# Changing a minibinder against a Clostridium prophage amidase

The surface covered by this binder was made mostly of loops, where an exposed tryptophan and leucine lay among small, polar and charged residues. It belongs to the N-acetylmuramoyl-L-alanine amidase of prophage LambdaCh01, from Clostridium. Every structure and outcome here was computed, and none was measured in an experiment.

The target, possibly one domain of the full protein: MYIINPNLKFRGLSYGNNPKMIILHHAEASDCSIQDIHSWHLNNGWSGCGYNYFIKKDGSIYKGRPGNAIGAHCLSYNSVSIGICTEGRFNIERMGEAQYNSLKELTRYLQNKYNINKIYAHSELNETDCPGKNFPLSKIKKEASSNLQNA

The starting design, a 71-residue minibinder: MAERVRRIARRYGVDLSGVTPDARRELAFQVARRMGVPQTPASIQRALRDPRFQRGLARLARRHLRRMAEQ

Computed backbone of the complex, before any changes:
């Protein structure tokens, strides 16, 4: 598994994130880069990309906001979580195999790195339909449970 | 926007001084989505003058602080 560092330039990050859970998102955009997300978040007044990781449809994985920084992806949970965003609009499309395989590998990596056993969709914690009705939530949650058993 | 959100919440008895500027902005954007306000800084800045928006903001801000305290 290879994680690309795009060297995003953030503005005024707050630190002290204590990751206890992984939170899953979609970009709600069928074709976008992490640079697009970073620019959109800066334009809205945020410090930059609010997610810690971003997975493109081709399966490439990008580093976003540093893991020790407080996120901007799930209100009330940003200081206790790692946010994974996936390229796509999963209310109207489905996740492809390459992207799902990268989500699975990244989830395993982060569970080991932070000793995390809790995985949530954004919609489980906030009032949103993110990451979309077609997002493979049950599938990735089963993988996350299996990772703990095989650790 | 983050400072205006803090000042408005304070008027309603909610102290957001320990909440990051990004989280204050998230509060405003979430209220905007709930109320059908366009998800742009300009539209939300205008909405922050509306007492109905302000009351929604205060409610969400209180919920935010309760959840943080439970962690």
């Amino acid at each position: 598994m290879y994680i690309i560092n795009p060297n995003l330039k953030f503005r005024g990050l707050s630190y002290g994130n204590n990751p206890k859970m992984i939170i899953l998102h979609h970009a709600e955009a069928s074709d976008c880069s992490i640079q697009d997300i970073h620019s959109w978040h800066l334009n809205n007044g945020w410090s930059g990309c609010g997610y810690n990781y971003f997975i493109k449809k081709d399966g490439s994985i990008y580093k976003g906001r540093p893991g020790n920084a407080i996120g901007a992806h799930c209100l009330s949970y940003n200081s206790v979580s790692i946010g994974i965003c996936t390229e796509g609009r999963f209310n109207i499309e489905r996740m492809g195999e390459a992207q799902y395989n990268s989500l699975k590998e990244l989830t395993r990596y982060l569970q080991n790195k932070y000793n995390i056993n809790k995985i949530y969709a954004h919609s489980e914690l906030n009032e949103t339909d993110c990451p979309g009705k077609n997002f493979p939530l049950s599938k990735i949650k089963k993988e996350a449970s299996s990772n703990l058993q095989n650790a | 926007m983050a400072e205006r959100v803090r000042r408005i919440a304070r008027r309603y008895g909610v102290d957001l001084s320990g909440v990051t500027p990004d989280a204050r902005r998230e509060l405003a954007f979430q209220v905007a989505r709930r109320m059908g306000v366009p998800q742009t800084p300009a539209s939300i800045q205008r909405a922050l003058r509306d007492p109905r928006f302000q009351r929604g903001l205060a409610r969400l801000a209180r919920r935010h602080l309760r959840r943080m305290a439970e962690q």

In the starting model, the binder's second helix lay across target W46 and L75, while its fourth helix and tail met the stretch from target L75 to V80. Each candidate was made from the running best, initially the starting design, and compared with it.

Candidate 1. H64N replaced a fourth-helix histidine that rested against target L75 and S76 and hydrogen-bonded to the serine. The modelled interface deteriorated sharply, and the binder could not be placed with confidence. Asparagine may have lacked the reach or surface of the ring.

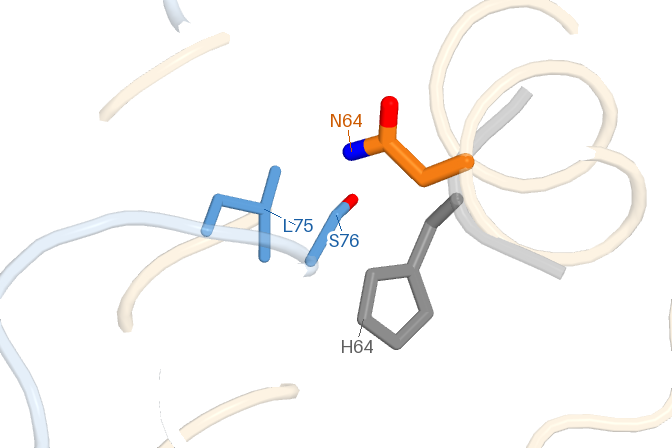
H64N laid onto the earlier pose near target L75 and S76, with the old side chain gray, the new one orange and target residues blue. Throughout, dashed lines are the polar contacts of just the one model drawn; the text follows the consensus of the predictions, so the two can differ.

Candidate 2. Q71Y changed the binder's last residue, which touched target V80 and hydrogen-bonded to the backbone of S76. This was a far poorer predicted binder. No reliable placement emerged, so it is only a guess that the rigid ring fitted badly where a flexible amide had been.

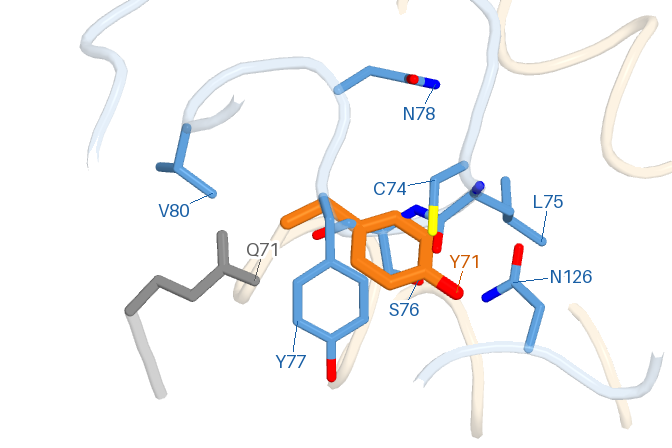
Q71Y overlaid on the earlier pose, with target residues including S76, Y77 and V80.

Candidate 3. R24L swapped a second-helix arginine that had no consistent contact with the target. The modelled interface improved, and this became the running best. Leucine made no lasting contact either, but binder E26 gained a hydrogen bond to the target's L75 backbone, while binder T20 and R25 lost touch with target I70 and W46, respectively. The benefit was probably indirect, perhaps through how the helix sat.

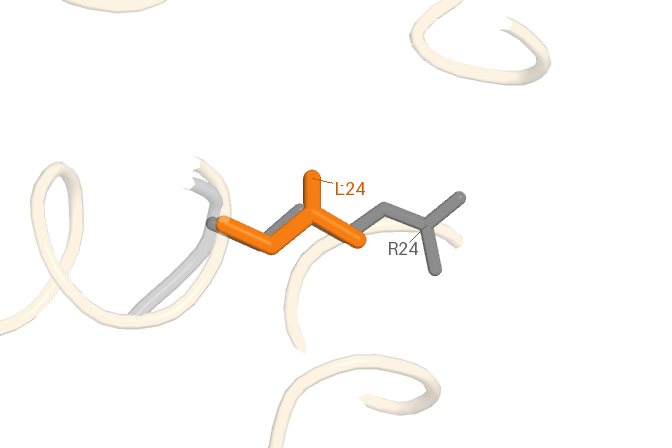
R24L, with no target residue near enough to draw.

Candidate 4. R25V changed the next arginine, which lay against target G45 and hydrogen-bonded to its backbone. The result was a far better predicted binder and the new running best. Valine nestled against target G45 and W46, binder D22 added a backbone hydrogen bond to W46 and contact with S47, and binder T20 reached target S14. A compact nonpolar side chain probably let the helix settle against this loop.

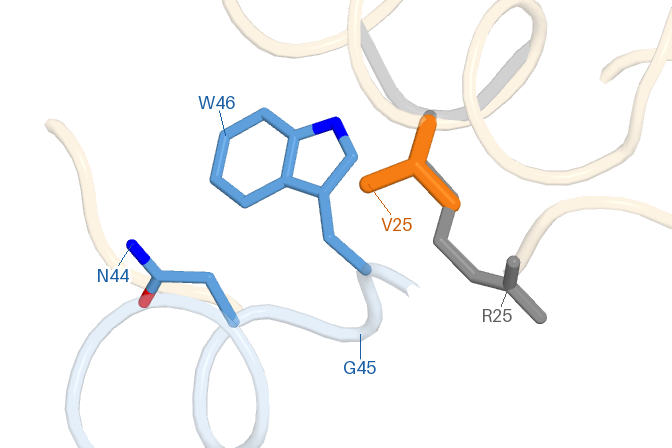
R25V beside target N44, G45 and W46.

Candidate 5. P21R replaced a proline at the start of the second helix that had no regular target partner. Predicted binding was about the same, and the change was not kept. Arginine found no partner either, though binder H64 regained contact with target L75 and binder T20 left target S14.

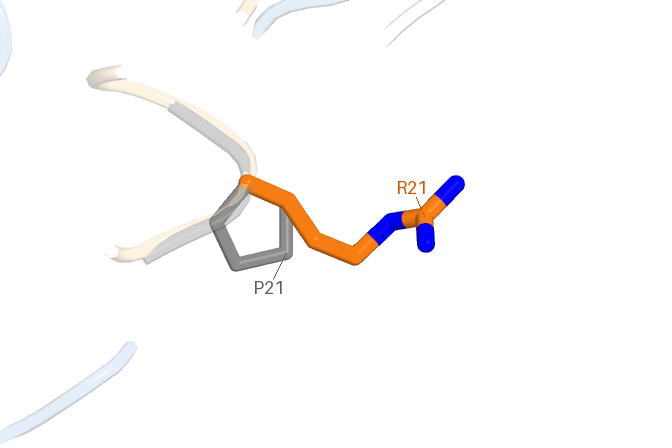
P21R, with no target residue in drawing range.

Candidate 6. R63V altered a fourth-helix arginine with no stable hold on the target. The modelled interface was essentially unchanged, so the running best stood. Valine also stayed clear of the target, which probably explains the indifference.

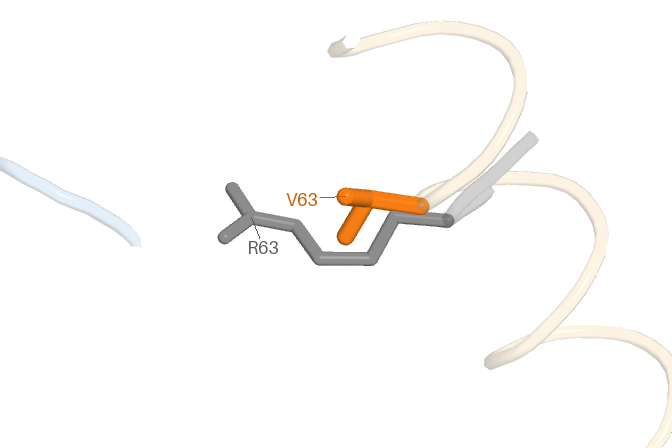
R63V, without any nearby target residue to show.

Candidate 7. E70R reversed a charge near the end of the fourth helix, where glutamate made no persistent target contact. The candidate was neither a better nor a poorer predicted binder and was set aside. Arginine likewise engaged nothing, suggesting that charge mattered little here.

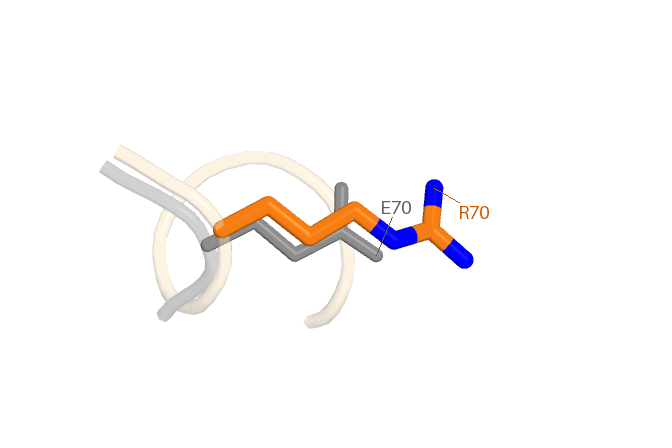
E70R, too far from the target for any of its residues to appear.

Candidate 8. D22N+E26Q+Q30R changed three second-helix residues. Binder D22 formed a salt bridge with target R65 and hydrogen bonds with W46 and S47. Binder E26 lay against target W46, A72 and L75 and hydrogen-bonded to N78 and the backbone of C74 and L75, while binder Q30 touched target L75 and bonded to the E127 backbone. The modelled interface deteriorated severely, leaving no dependable pose. Neutralizing the two acids plausibly disrupted their polar network, although the new arginine could also have been responsible.

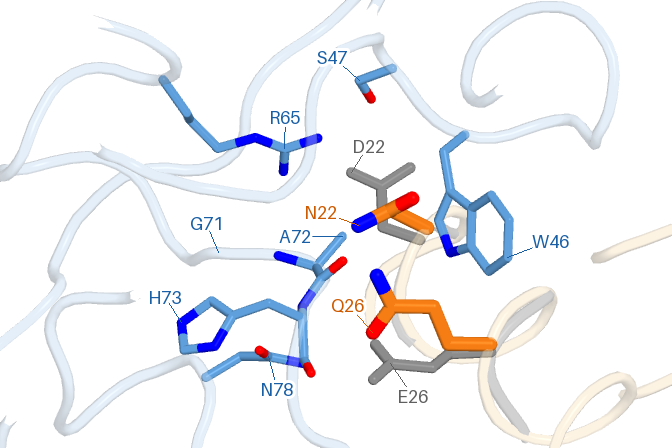
D22N and E26Q laid onto the earlier pose, among target residues including W46, S47, R65 and N78.

Candidate 9. P21R+R34S+R67I combined the earlier proline change with the replacement of two arginines. Binder R34, in the second helix, had a salt bridge to target E127. Binder R67, in the fourth, leaned on target S76 and Y77 and hydrogen-bonded to the L125 backbone. This was a better predicted binder, and all three changes entered the running best. I67 kept the contacts with S76 and Y77, S34 only grazed E127, and R21 remained unengaged. Isoleucine may have suited the neighboring tyrosine, but the contacts did not explain the gain, and no single change can take the credit.

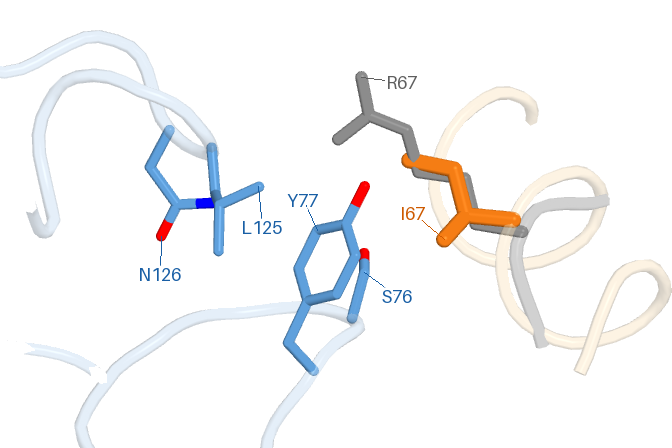
R67I beside target S76, Y77, L125 and N126.

Candidate 10. F29I removed a second-helix ring that rested on target N44 and W46. The modelled interface deteriorated. Isoleucine reached only W46, and binder P41 and E26 lost contact with target N44 and A72, respectively. Binder Q30 switched its hydrogen bond from target E127 to N126. The broad ring probably spanned this patch in a way isoleucine could not.

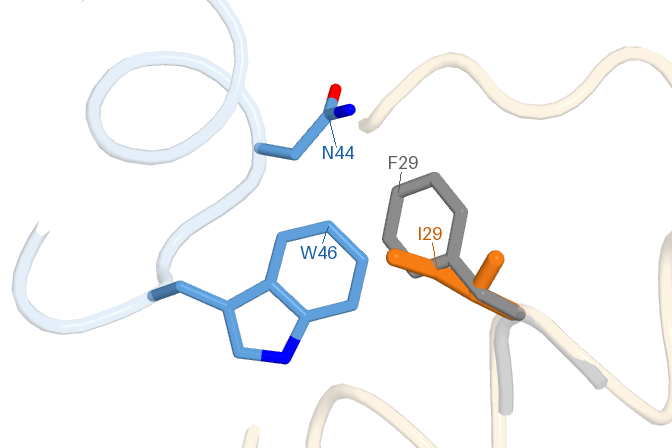
F29I next to target N44 and W46.

Candidate 11. Q71R returned to the terminal glutamine, which met target V80 and the S76 backbone. It gave a poorer predicted binder. Arginine preserved both contacts and added a hydrogen bond to target S79, while binder Q30 lost its bond to the target's E127 backbone. These contacts left the decline unexplained, though both replacements tried here were larger than glutamine.

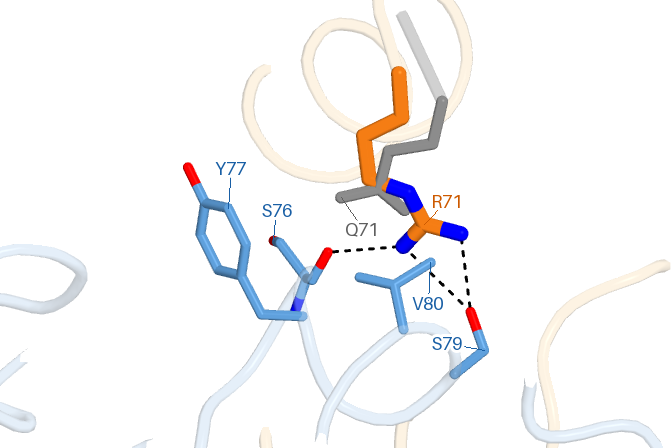
Q71R with target S76, Y77, S79 and V80.

Candidate 12. Q39E put an acid in a binder loop, replacing a glutamine with no sustained target contact. The modelled interface held level, and the running best stayed. Glutamate also made no contact, so its charge presumably had little to act on.

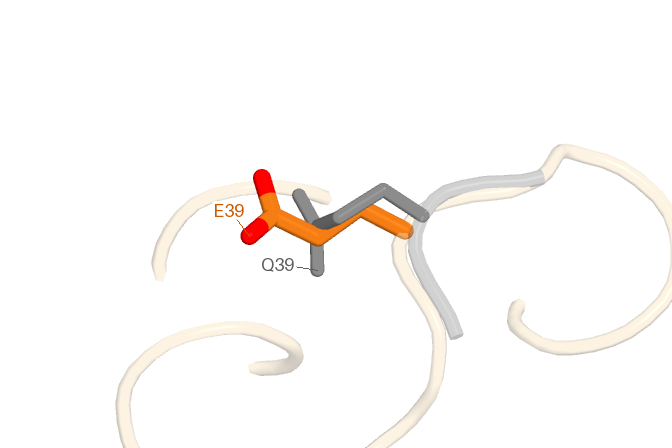
Q39E, with no target residue close enough to include.

Candidate 13. I67V trimmed the fourth-helix side chain lying on target S76 and Y77. Predicted binding hardly moved, and isoleucine was retained. Valine covered the same residues, apparently well enough. Binder Q30 lost its hydrogen bond to the target's E127 backbone here too, suggesting that this bond was dispensable.

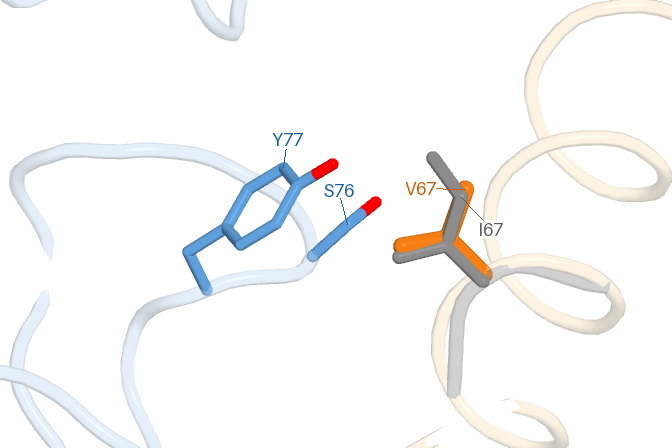
I67V against target S76 and Y77.

Candidate 14. S34H enlarged the second-helix serine that just brushed target E127. The result was a comparable predicted binder, and it was not carried forward. Histidine lay against E127 and hydrogen-bonded to it, but such a bond may add little when water can satisfy the same groups.

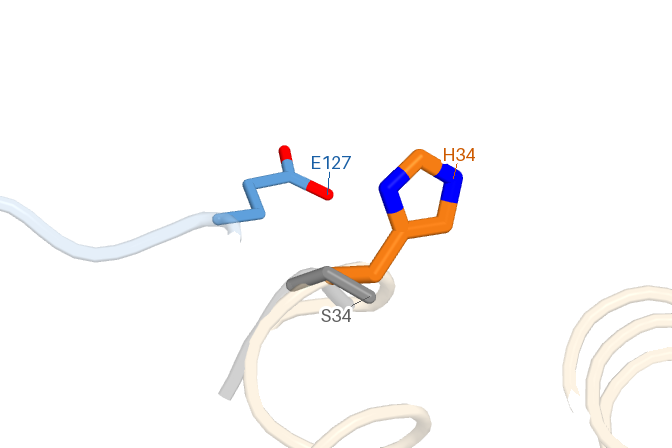
S34H beside target E127.

Candidate 15. L27Y replaced a second-helix leucine that sat against target L75. The modelled interface deteriorated greatly. Tyrosine still touched L75, but binder Q30 no longer did. The larger, more polar side chain may have disturbed the fit around the target's leucine.

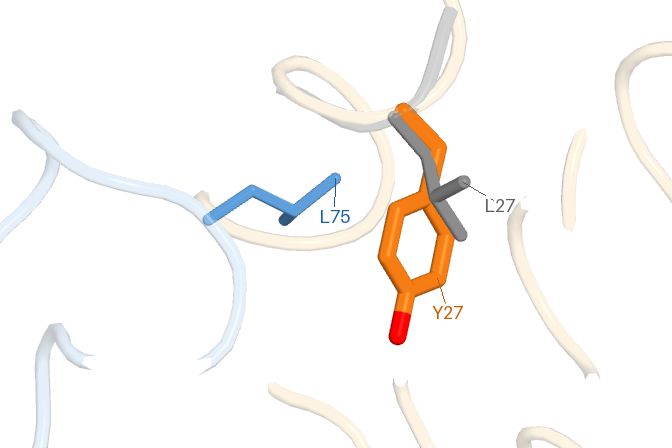
L27Y next to target L75.

Candidate 16. V25W changed the second-helix valine that contacted target G45 and W46. A far poorer predicted binder resulted. Tryptophan kept both contacts and also reached target N44, while binder Q30 traded its hydrogen bond with target E127 for one with N126. Since arginine and tryptophan both fared much worse than valine, this spot probably had room only for something small.

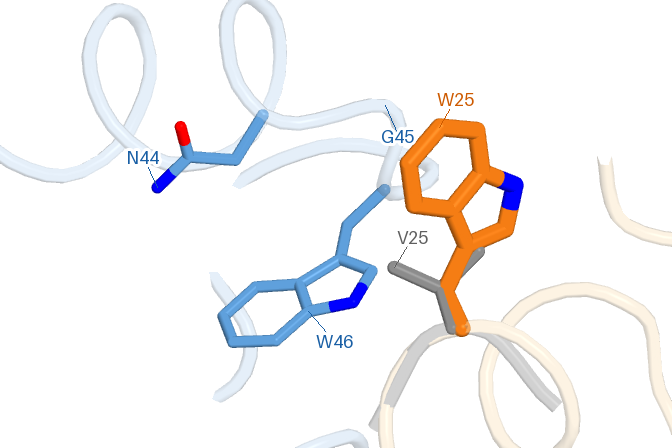
V25W beside target N44, G45 and W46.

The best design overall was candidate 9, carrying P21R+R24L+R25V+R34S+R67I. It was a far better predicted binder than the starting design, with a confidently modelled interface.

Its sequence: MAERVRRIARRYGVDLSGVTRDALVELAFQVARSMGVPQTPASIQRALRDPRFQRGLARLARRHLRIMAEQ

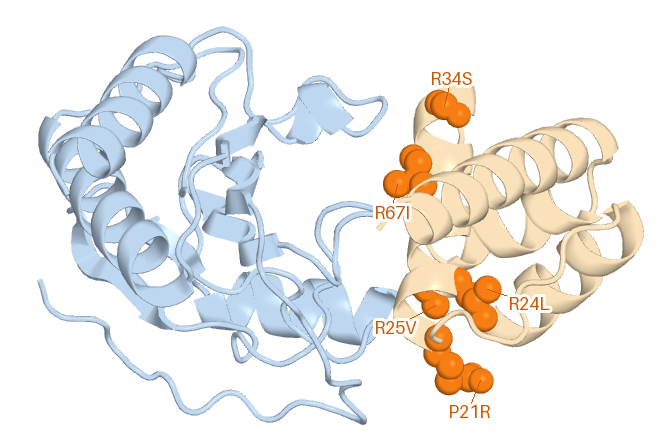
The whole final complex, with the target pale blue, the binder pale orange and the side chains that differ from the start as orange spheres.

Against this target, the predictions favored a second helix fitted closely around target W46 and L75. That meant a compact nonpolar side chain such as valine at binder position 25, leucine at 27 and phenylalanine at 29. Binder D22 and E26 carried the polar network, reaching target S47, R65, N78 and nearby backbone, although they were only changed together with Q30. Leucine was preferred to arginine at 24 despite making no direct contact.

Around target S76, the predictions favored histidine at binder position 64 and glutamine at 71, with either isoleucine or valine at 67. Binder P41, L60 and M68 also made contact but were never varied, while single changes at 21, 34, 39, 63 and 70 made little difference. The models argued against bulky side chains at 25, 27 and 71, against removing the rings at 29 and 64, and, less certainly, against neutralizing the acids at 22 and 26.